A minibinder against a Streptomyces carrier domain

An isoleucine, flanked by leucines and ringed by charged side chains, marks the binding site on the target, a carrier domain-containing protein from an unclassified Streptomyces. The 89-residue minibinder meets it with its first two helices and the loop between them.

Target sequence: MTAAVRTTLDTVRTLIKGSLEHPALLDRLGDEEDFARAGIGSGELIRIALSLEDELGRPLQDEELLGLTSVRAVASLIGAEAN

Starting binder: SRRFLRRLIRLVRRFLKLFKFEVRKGLRSEEERKRDIDDFLDFIKELIPAEPDFPGGKEFIERLKEFFEAVLEGDEERARELFEKLANM

All structures, and the effect of every mutation, are inferred from computed predictions and are not measured. Each round mutates the binder, starting from the best design so far and compared with it. Mutations are carried forward only where stated.

Round 1 changes leucine 18 to alanine in helix 1, where the leucine rests against target Leu45, Ile46 and Leu65. In the computational screen, this is predicted to weaken binding greatly. No reliable bound arrangement emerges, probably because a methyl group cannot cover this hydrophobic patch.

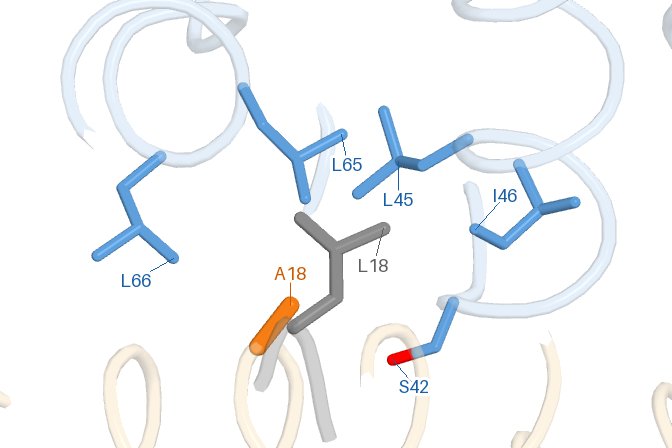
Leucine 18 (gray) to alanine (orange), overlaid on the earlier pose, with target Leu45, Ile46 and Leu65 in blue. These views use one predicted model apiece and draw its polar contacts as dashes; the text follows the consensus of the predictions, so the two can differ.

Round 2 changes arginine 14 to alanine. This helix 1 arginine forms salt bridges with target Glu53 and Asp62, hydrogen bonds to the Leu60 backbone and lies against Leu65. On a quick pass, predicted binding seems much weaker. Alanine only grazes target Ile46 and Leu65, and the lost polar network is the likely cause.

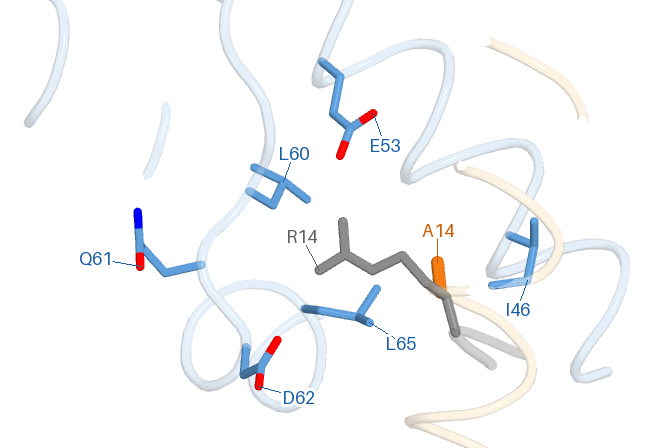
Arginine 14 to alanine, with target Glu53, Leu60, Asp62 and Leu65.

Round 3 changes lysine 17 to asparagine, replacing a helix 1 side chain that forms a salt bridge with target Asp62. The change hurts predicted binding. Asparagine, shorter and uncharged, hardly reaches target Asp62 and Leu66, which suggests that the charge pair is useful in this design.

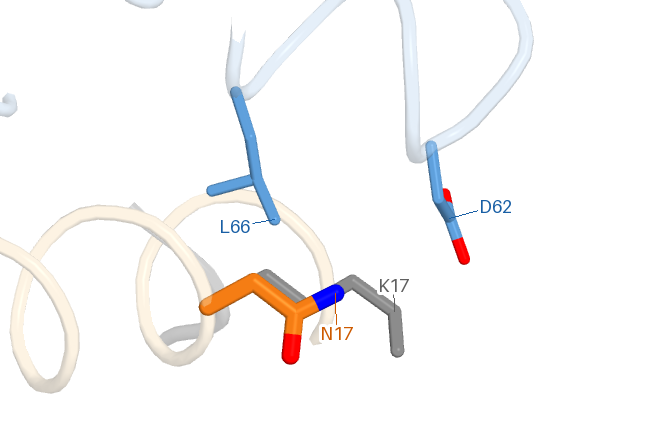
Lysine 17 to asparagine, with target Asp62 and Leu66.

Round 4 combines arginine 14 to glutamine with leucine 27 to arginine. The original arginine bridges target Glu53 and Asp62, while the leucine, in the loop, touches target Ala36 and Arg37. The screen predicts weaker binding. The binder shifts, and its Arg27 finds no steady partner. Glutamine hydrogen bonds to target Asp62 and the Leu60 backbone but cannot form salt bridges. Either mutation could be responsible.

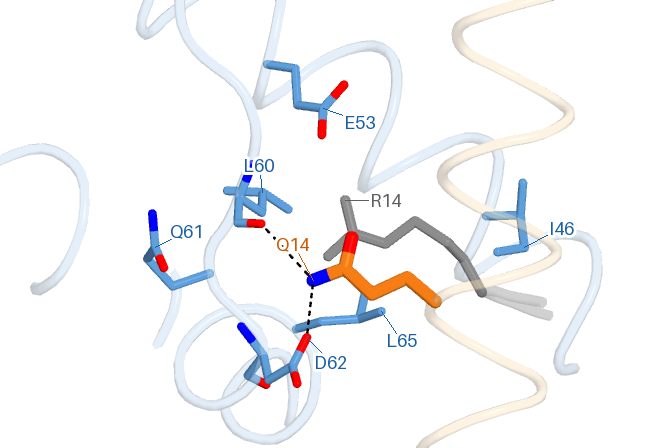
Arginine 14 to glutamine, with target Glu53, Leu60 and Asp62.

Round 5 changes phenylalanine 43 to histidine in helix 2, where the ring lies against target Arg47 and Leu50. At first pass, the mutation seems neutral for predicted binding. Histidine keeps the Arg47 contact and loses Leu50, while binder Glu46 gains a salt bridge to target Arg47 that may compensate.

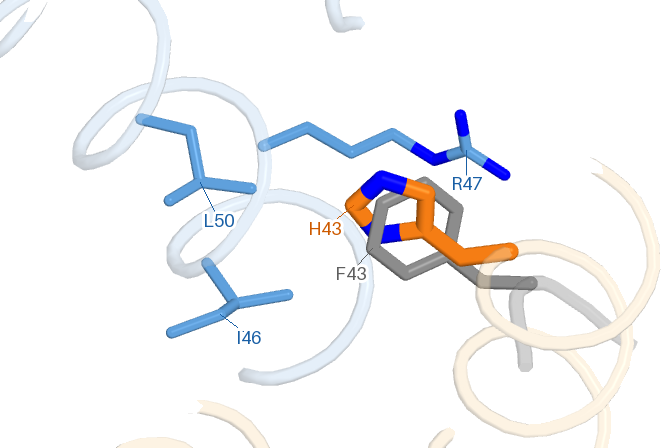
Phenylalanine 43 to histidine, with target Ile46, Arg47 and Leu50.

Round 6 changes phenylalanine 19 to histidine at a helix 1 position that only brushes target Ser42. The change helps predicted binding and is carried forward. Histidine hydrogen bonds to Ser42, and binder Glu22 engages that serine's backbone, although binder Lys25 and Leu27 lose their contacts. A polar ring plausibly suits the serine's surroundings better.

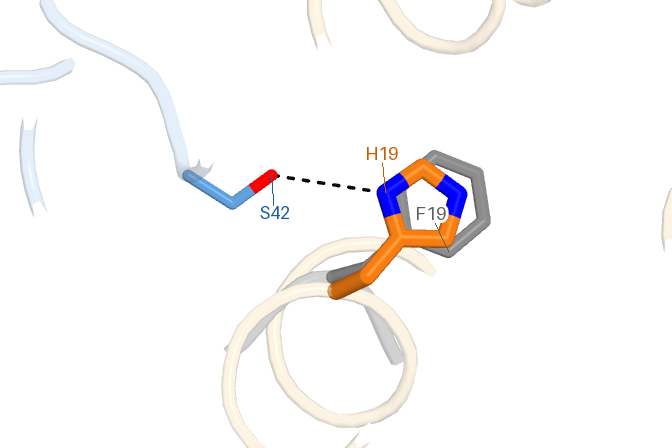
Phenylalanine 19 to histidine, with target Ser42.

Round 7 changes lysine 25 to arginine in helix 1, where the lysine now has no steady target contact. The screen predicts stronger binding, and the mutation is kept. Arginine forms a salt bridge with target Asp34, and binder Leu27 and Arg28 settle against target Ala36, with Arg28 also reaching Gly41. Its longer reach may secure this end of the interface, even though the hydrogen bond from binder His19 disappears.

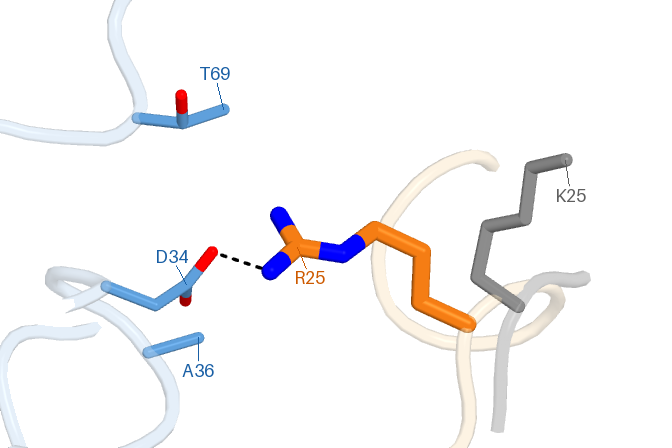
Lysine 25 to arginine, with target Asp34, Ala36 and Thr69.

Round 8 changes arginine 35 to lysine at a helix 2 position with no lasting target contact. A quick computational pass suggests that this hurts binding. Lysine gains a salt bridge to target Glu21, but binder Arg28 leaves target Ala36 and Gly41. The new charge pair may be worth less than the lost loop packing.

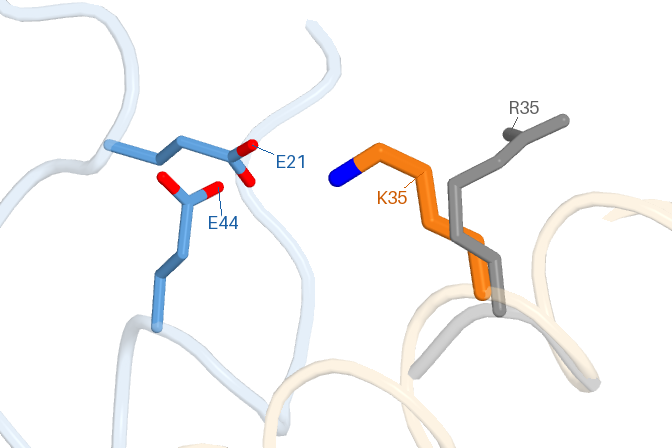
Arginine 35 to lysine, with target Glu21 and Glu44.

Round 9 changes leucine 27 to lysine, where the loop meets target Ala36 and Arg37. The change badly hurts predicted binding. Lysine still touches Ala36 but brings a positive charge close to Arg37, so repulsion is a likely cause. Binder Phe40 and Phe43 also lose contact with target Ile46.

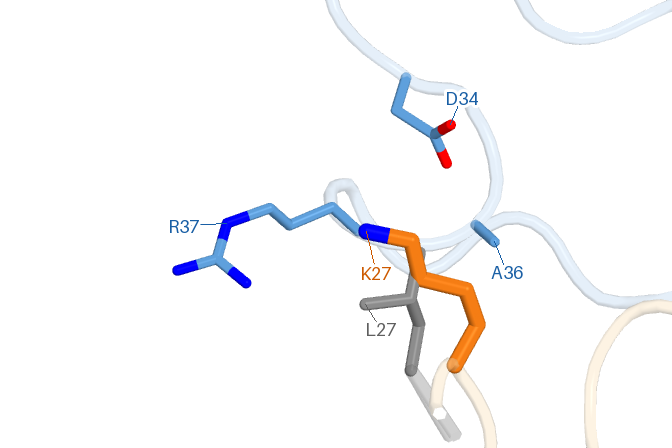
Leucine 27 to lysine, with target Ala36 and Arg37.

Round 10 changes phenylalanine 43 to lysine, replacing a ring that now covers target Ile46, Arg47 and Leu50. In the screen, this is predicted to weaken binding. Lysine retains only the Arg47 contact. Since histidine is tolerated with similarly reduced packing, the meeting of like charges is the more probable problem.

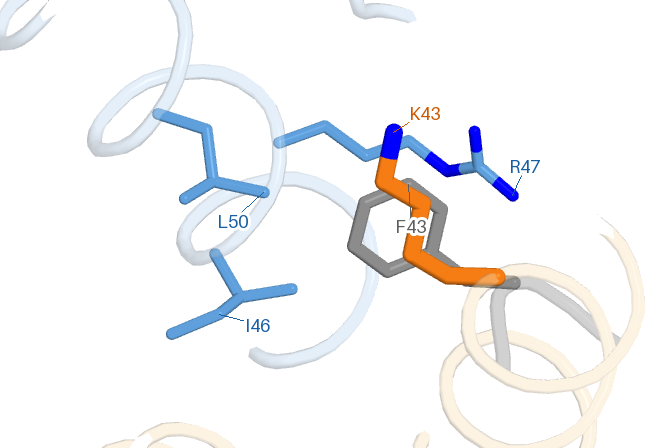
Phenylalanine 43 to lysine, with target Ile46, Arg47 and Leu50.

Round 11 changes leucine 18 to tyrosine over target Leu45, Ile46 and Leu65. On a quick pass, modelled binding seems far weaker. Tyrosine reaches target Ser42 and Leu66 and hydrogen bonds to the Leu68 backbone, but gives up Ile46, and binder Arg28 and Phe40 lose packing. The ring is probably too bulky for a space that leucine fits.

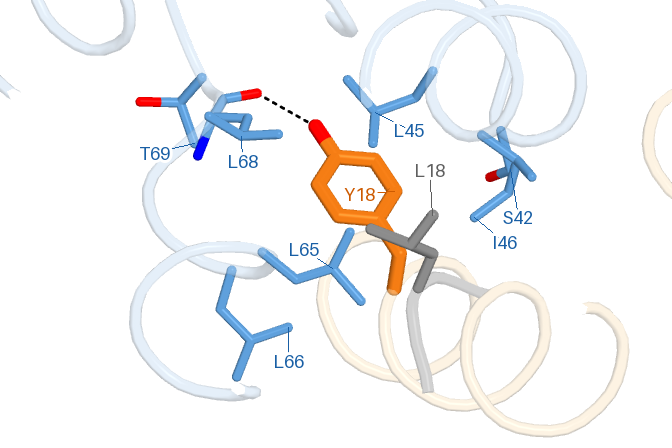
Leucine 18 to tyrosine, with target Leu45, Ile46, Leu65 and Leu68.

Round 12 changes arginine 10 to valine in helix 1. The arginine pairs with target Glu53 in the starting design but now only skims Pro59. The change sharply reduces predicted binding. Valine makes no steady contact, binder Arg14 loses its salt bridge to target Asp62, and binder Arg28 loses its packing. Direct contacts at position 10 do not explain so large an effect, which may be indirect.

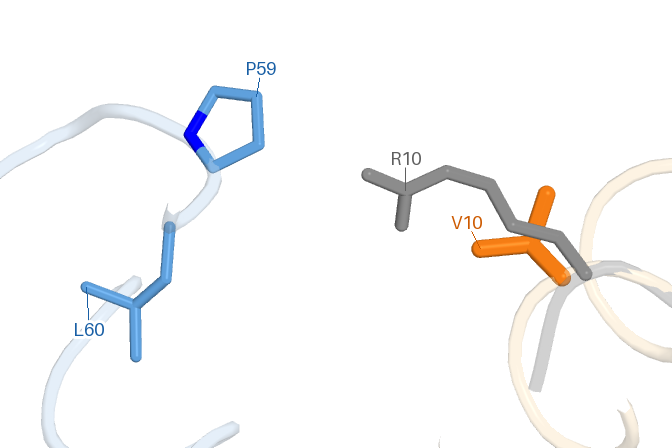
Arginine 10 to valine, with target Pro59 and Leu60.

Round 13 combines glutamate 22 to proline with leucine 27 to phenylalanine. The glutamate lightly touches target Ala36, Ser42 and Leu45, and the leucine rests on Ala36 and Arg37. The screen predicts much weaker binding. Neither new residue holds a contact, the binder shifts, and its Arg14 parts from target Glu53. Proline may distort helix 1, but the two effects cannot be separated.

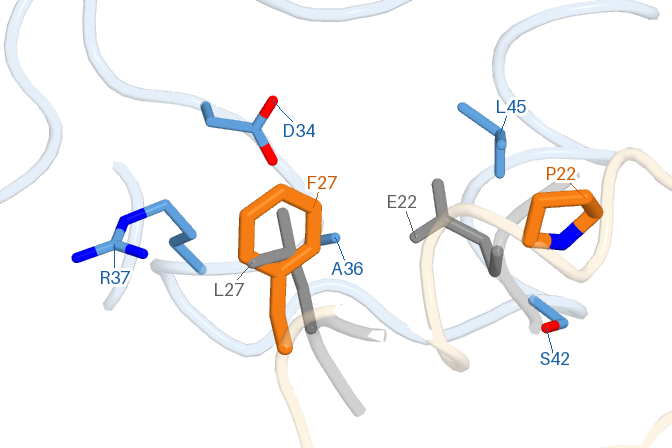
Glutamate 22 to proline and leucine 27 to phenylalanine, with target Ala36, Arg37, Ser42 and Leu45.

Round 14 changes arginine 25 to histidine, replacing the partner of target Asp34. At first pass, predicted binding seems to suffer greatly. The salt bridge vanishes, and binder Arg28 leaves target Gly41. Histidine is probably too short and too seldom charged to hold the aspartate.

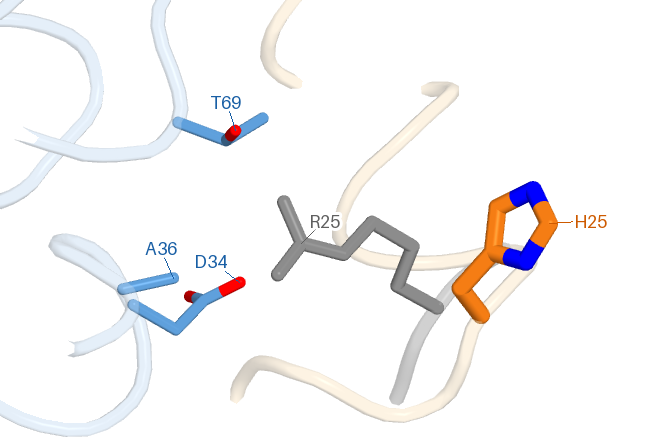
Arginine 25 to histidine, with target Asp34, Ala36 and Thr69.

Round 15 changes arginine 14 to tyrosine at the bridge between target Glu53 and Asp62. The change severely hurts predicted binding. Tyrosine lies against target Ile46 and Leu65 and hydrogen bonds to Glu53 and the Leu60 backbone, but the salt bridges and some loop contacts are gone. As with alanine and glutamine, the result is consistent with a need for positive charge here.

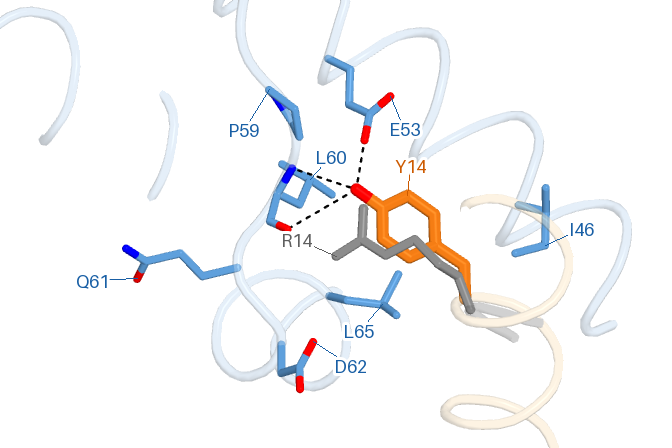
Arginine 14 to tyrosine, with target Ile46, Glu53, Leu60, Asp62 and Leu65.

Round 16 combines phenylalanine 21 to arginine in helix 1 with aspartate 39 to threonine in helix 2. The original residues touch target Leu66 and Gly43, respectively. The screen predicts stronger binding, and both mutations are kept. Arginine preserves the Leu66 contact and adds hydrogen bonds to the backbone of target Leu66 and Leu68. Threonine stays on Gly43 and removes a negative charge that lies near target Glu21 in some earlier models. Either or both could supply the gain.

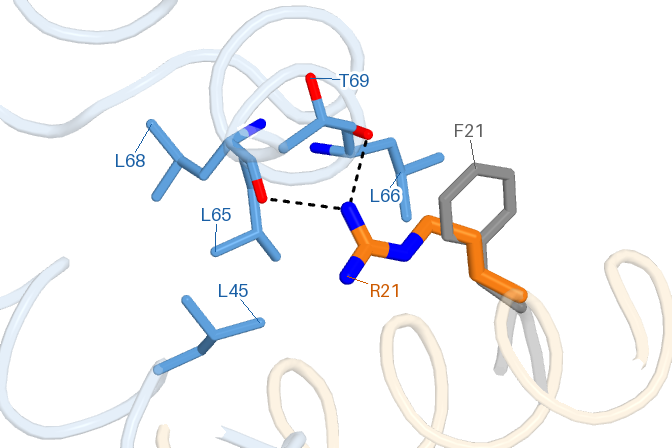
Phenylalanine 21 to arginine, with target Leu66 and Leu68.

Round 17 changes aspartate 42 to glutamate at a helix 2 position without a steady target partner. A quick computational pass suggests no effect on binding. Glutamate also finds no partner and keeps the same charge, which probably explains the tolerance.

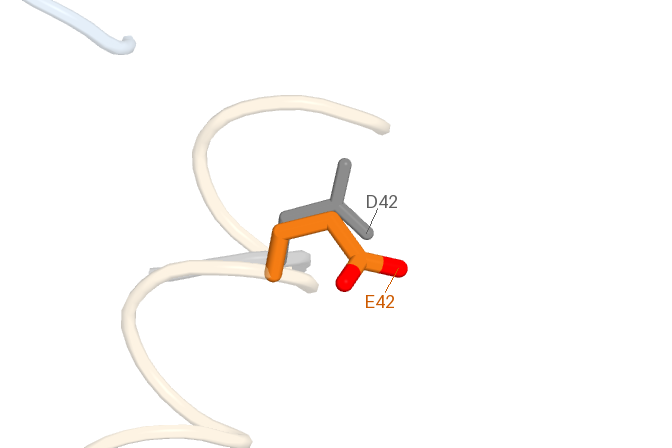
Aspartate 42 to glutamate, with no target residue near enough to draw.

Round 18 changes isoleucine 9 to valine at a helix 1 position away from the target. The change is about neutral for predicted binding. Valine likewise stays clear of the interface, where one fewer carbon presumably goes unnoticed.

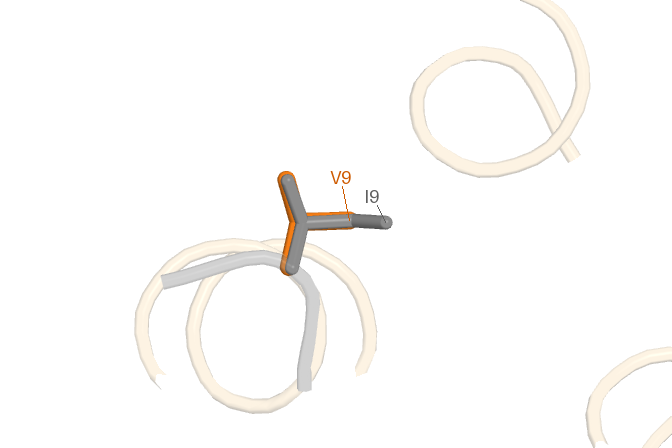
Isoleucine 9 to valine, with no target residue close enough to show.

Round 19 combines lysine 17 to asparagine with phenylalanine 43 to isoleucine. The lysine pairs with target Asp62, and the ring covers target Ile46, Arg47 and Leu50. In the screen, binding is predicted to stay about the same. Asparagine loses the salt bridge, while isoleucine keeps Ile46 and Arg47. Because asparagine alone is unfavorable in round 3, either isoleucine compensates or the intervening mutations make the lysine less important.

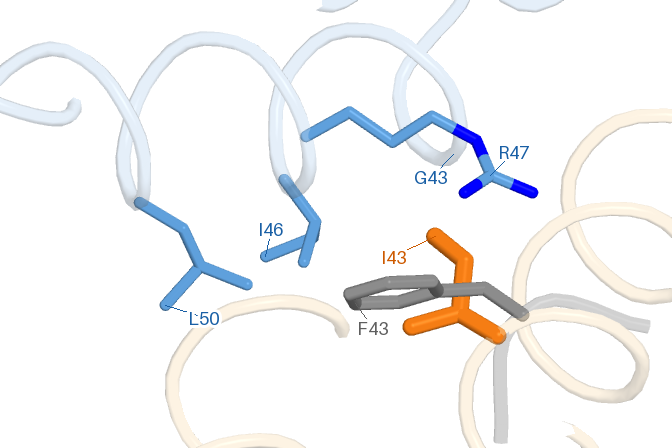
Phenylalanine 43 to isoleucine, with target Ile46, Arg47 and Leu50.

The best design overall comes from round 16 and carries phenylalanine 19 to histidine, phenylalanine 21 to arginine, lysine 25 to arginine and aspartate 39 to threonine. It is predicted to bind far better than the starting design, and its interface is modelled with confidence.

Final binder: SRRFLRRLIRLVRRFLKLHKREVRRGLRSEEERKRDIDTFLDFIKELIPAEPDFPGGKEFIERLKEFFEAVLEGDEERARELFEKLANM

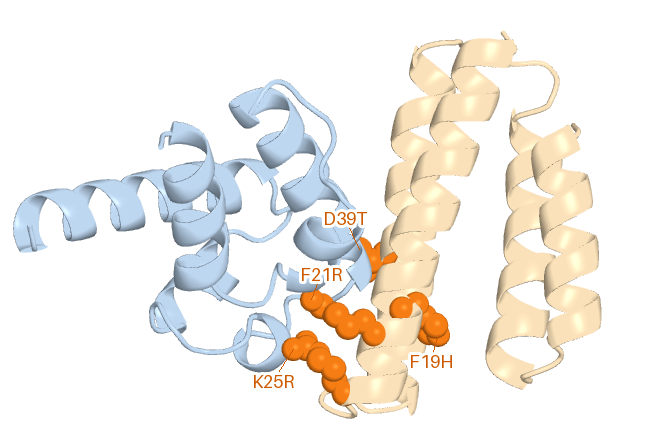
The final complex, with the target in pale blue, the binder in pale orange and the mutated side chains as orange spheres.

The predictions favor a binder with a closely fitted hydrophobic center and positive charges facing the target's acidic residues. Binder Leu18 suits the patch of target Leu45, Ile46 and Leu65, where both alanine and tyrosine fare poorly. Binder Arg14 pairs with target Glu53 and Asp62, and binder Arg25 with target Asp34. Binder Lys17 appears to help in some contexts, and binder Arg10 and Arg35 are worth retaining despite little direct contact. Histidine is preferred to phenylalanine at position 19, and binder Arg21 and Thr39 are favored as a pair. Position 43 appears to accept several uncharged side chains. The predictions argue against lysine at positions 27 and 43, which face target Arg37 and Arg47, and, less certainly, against proline within helix 1.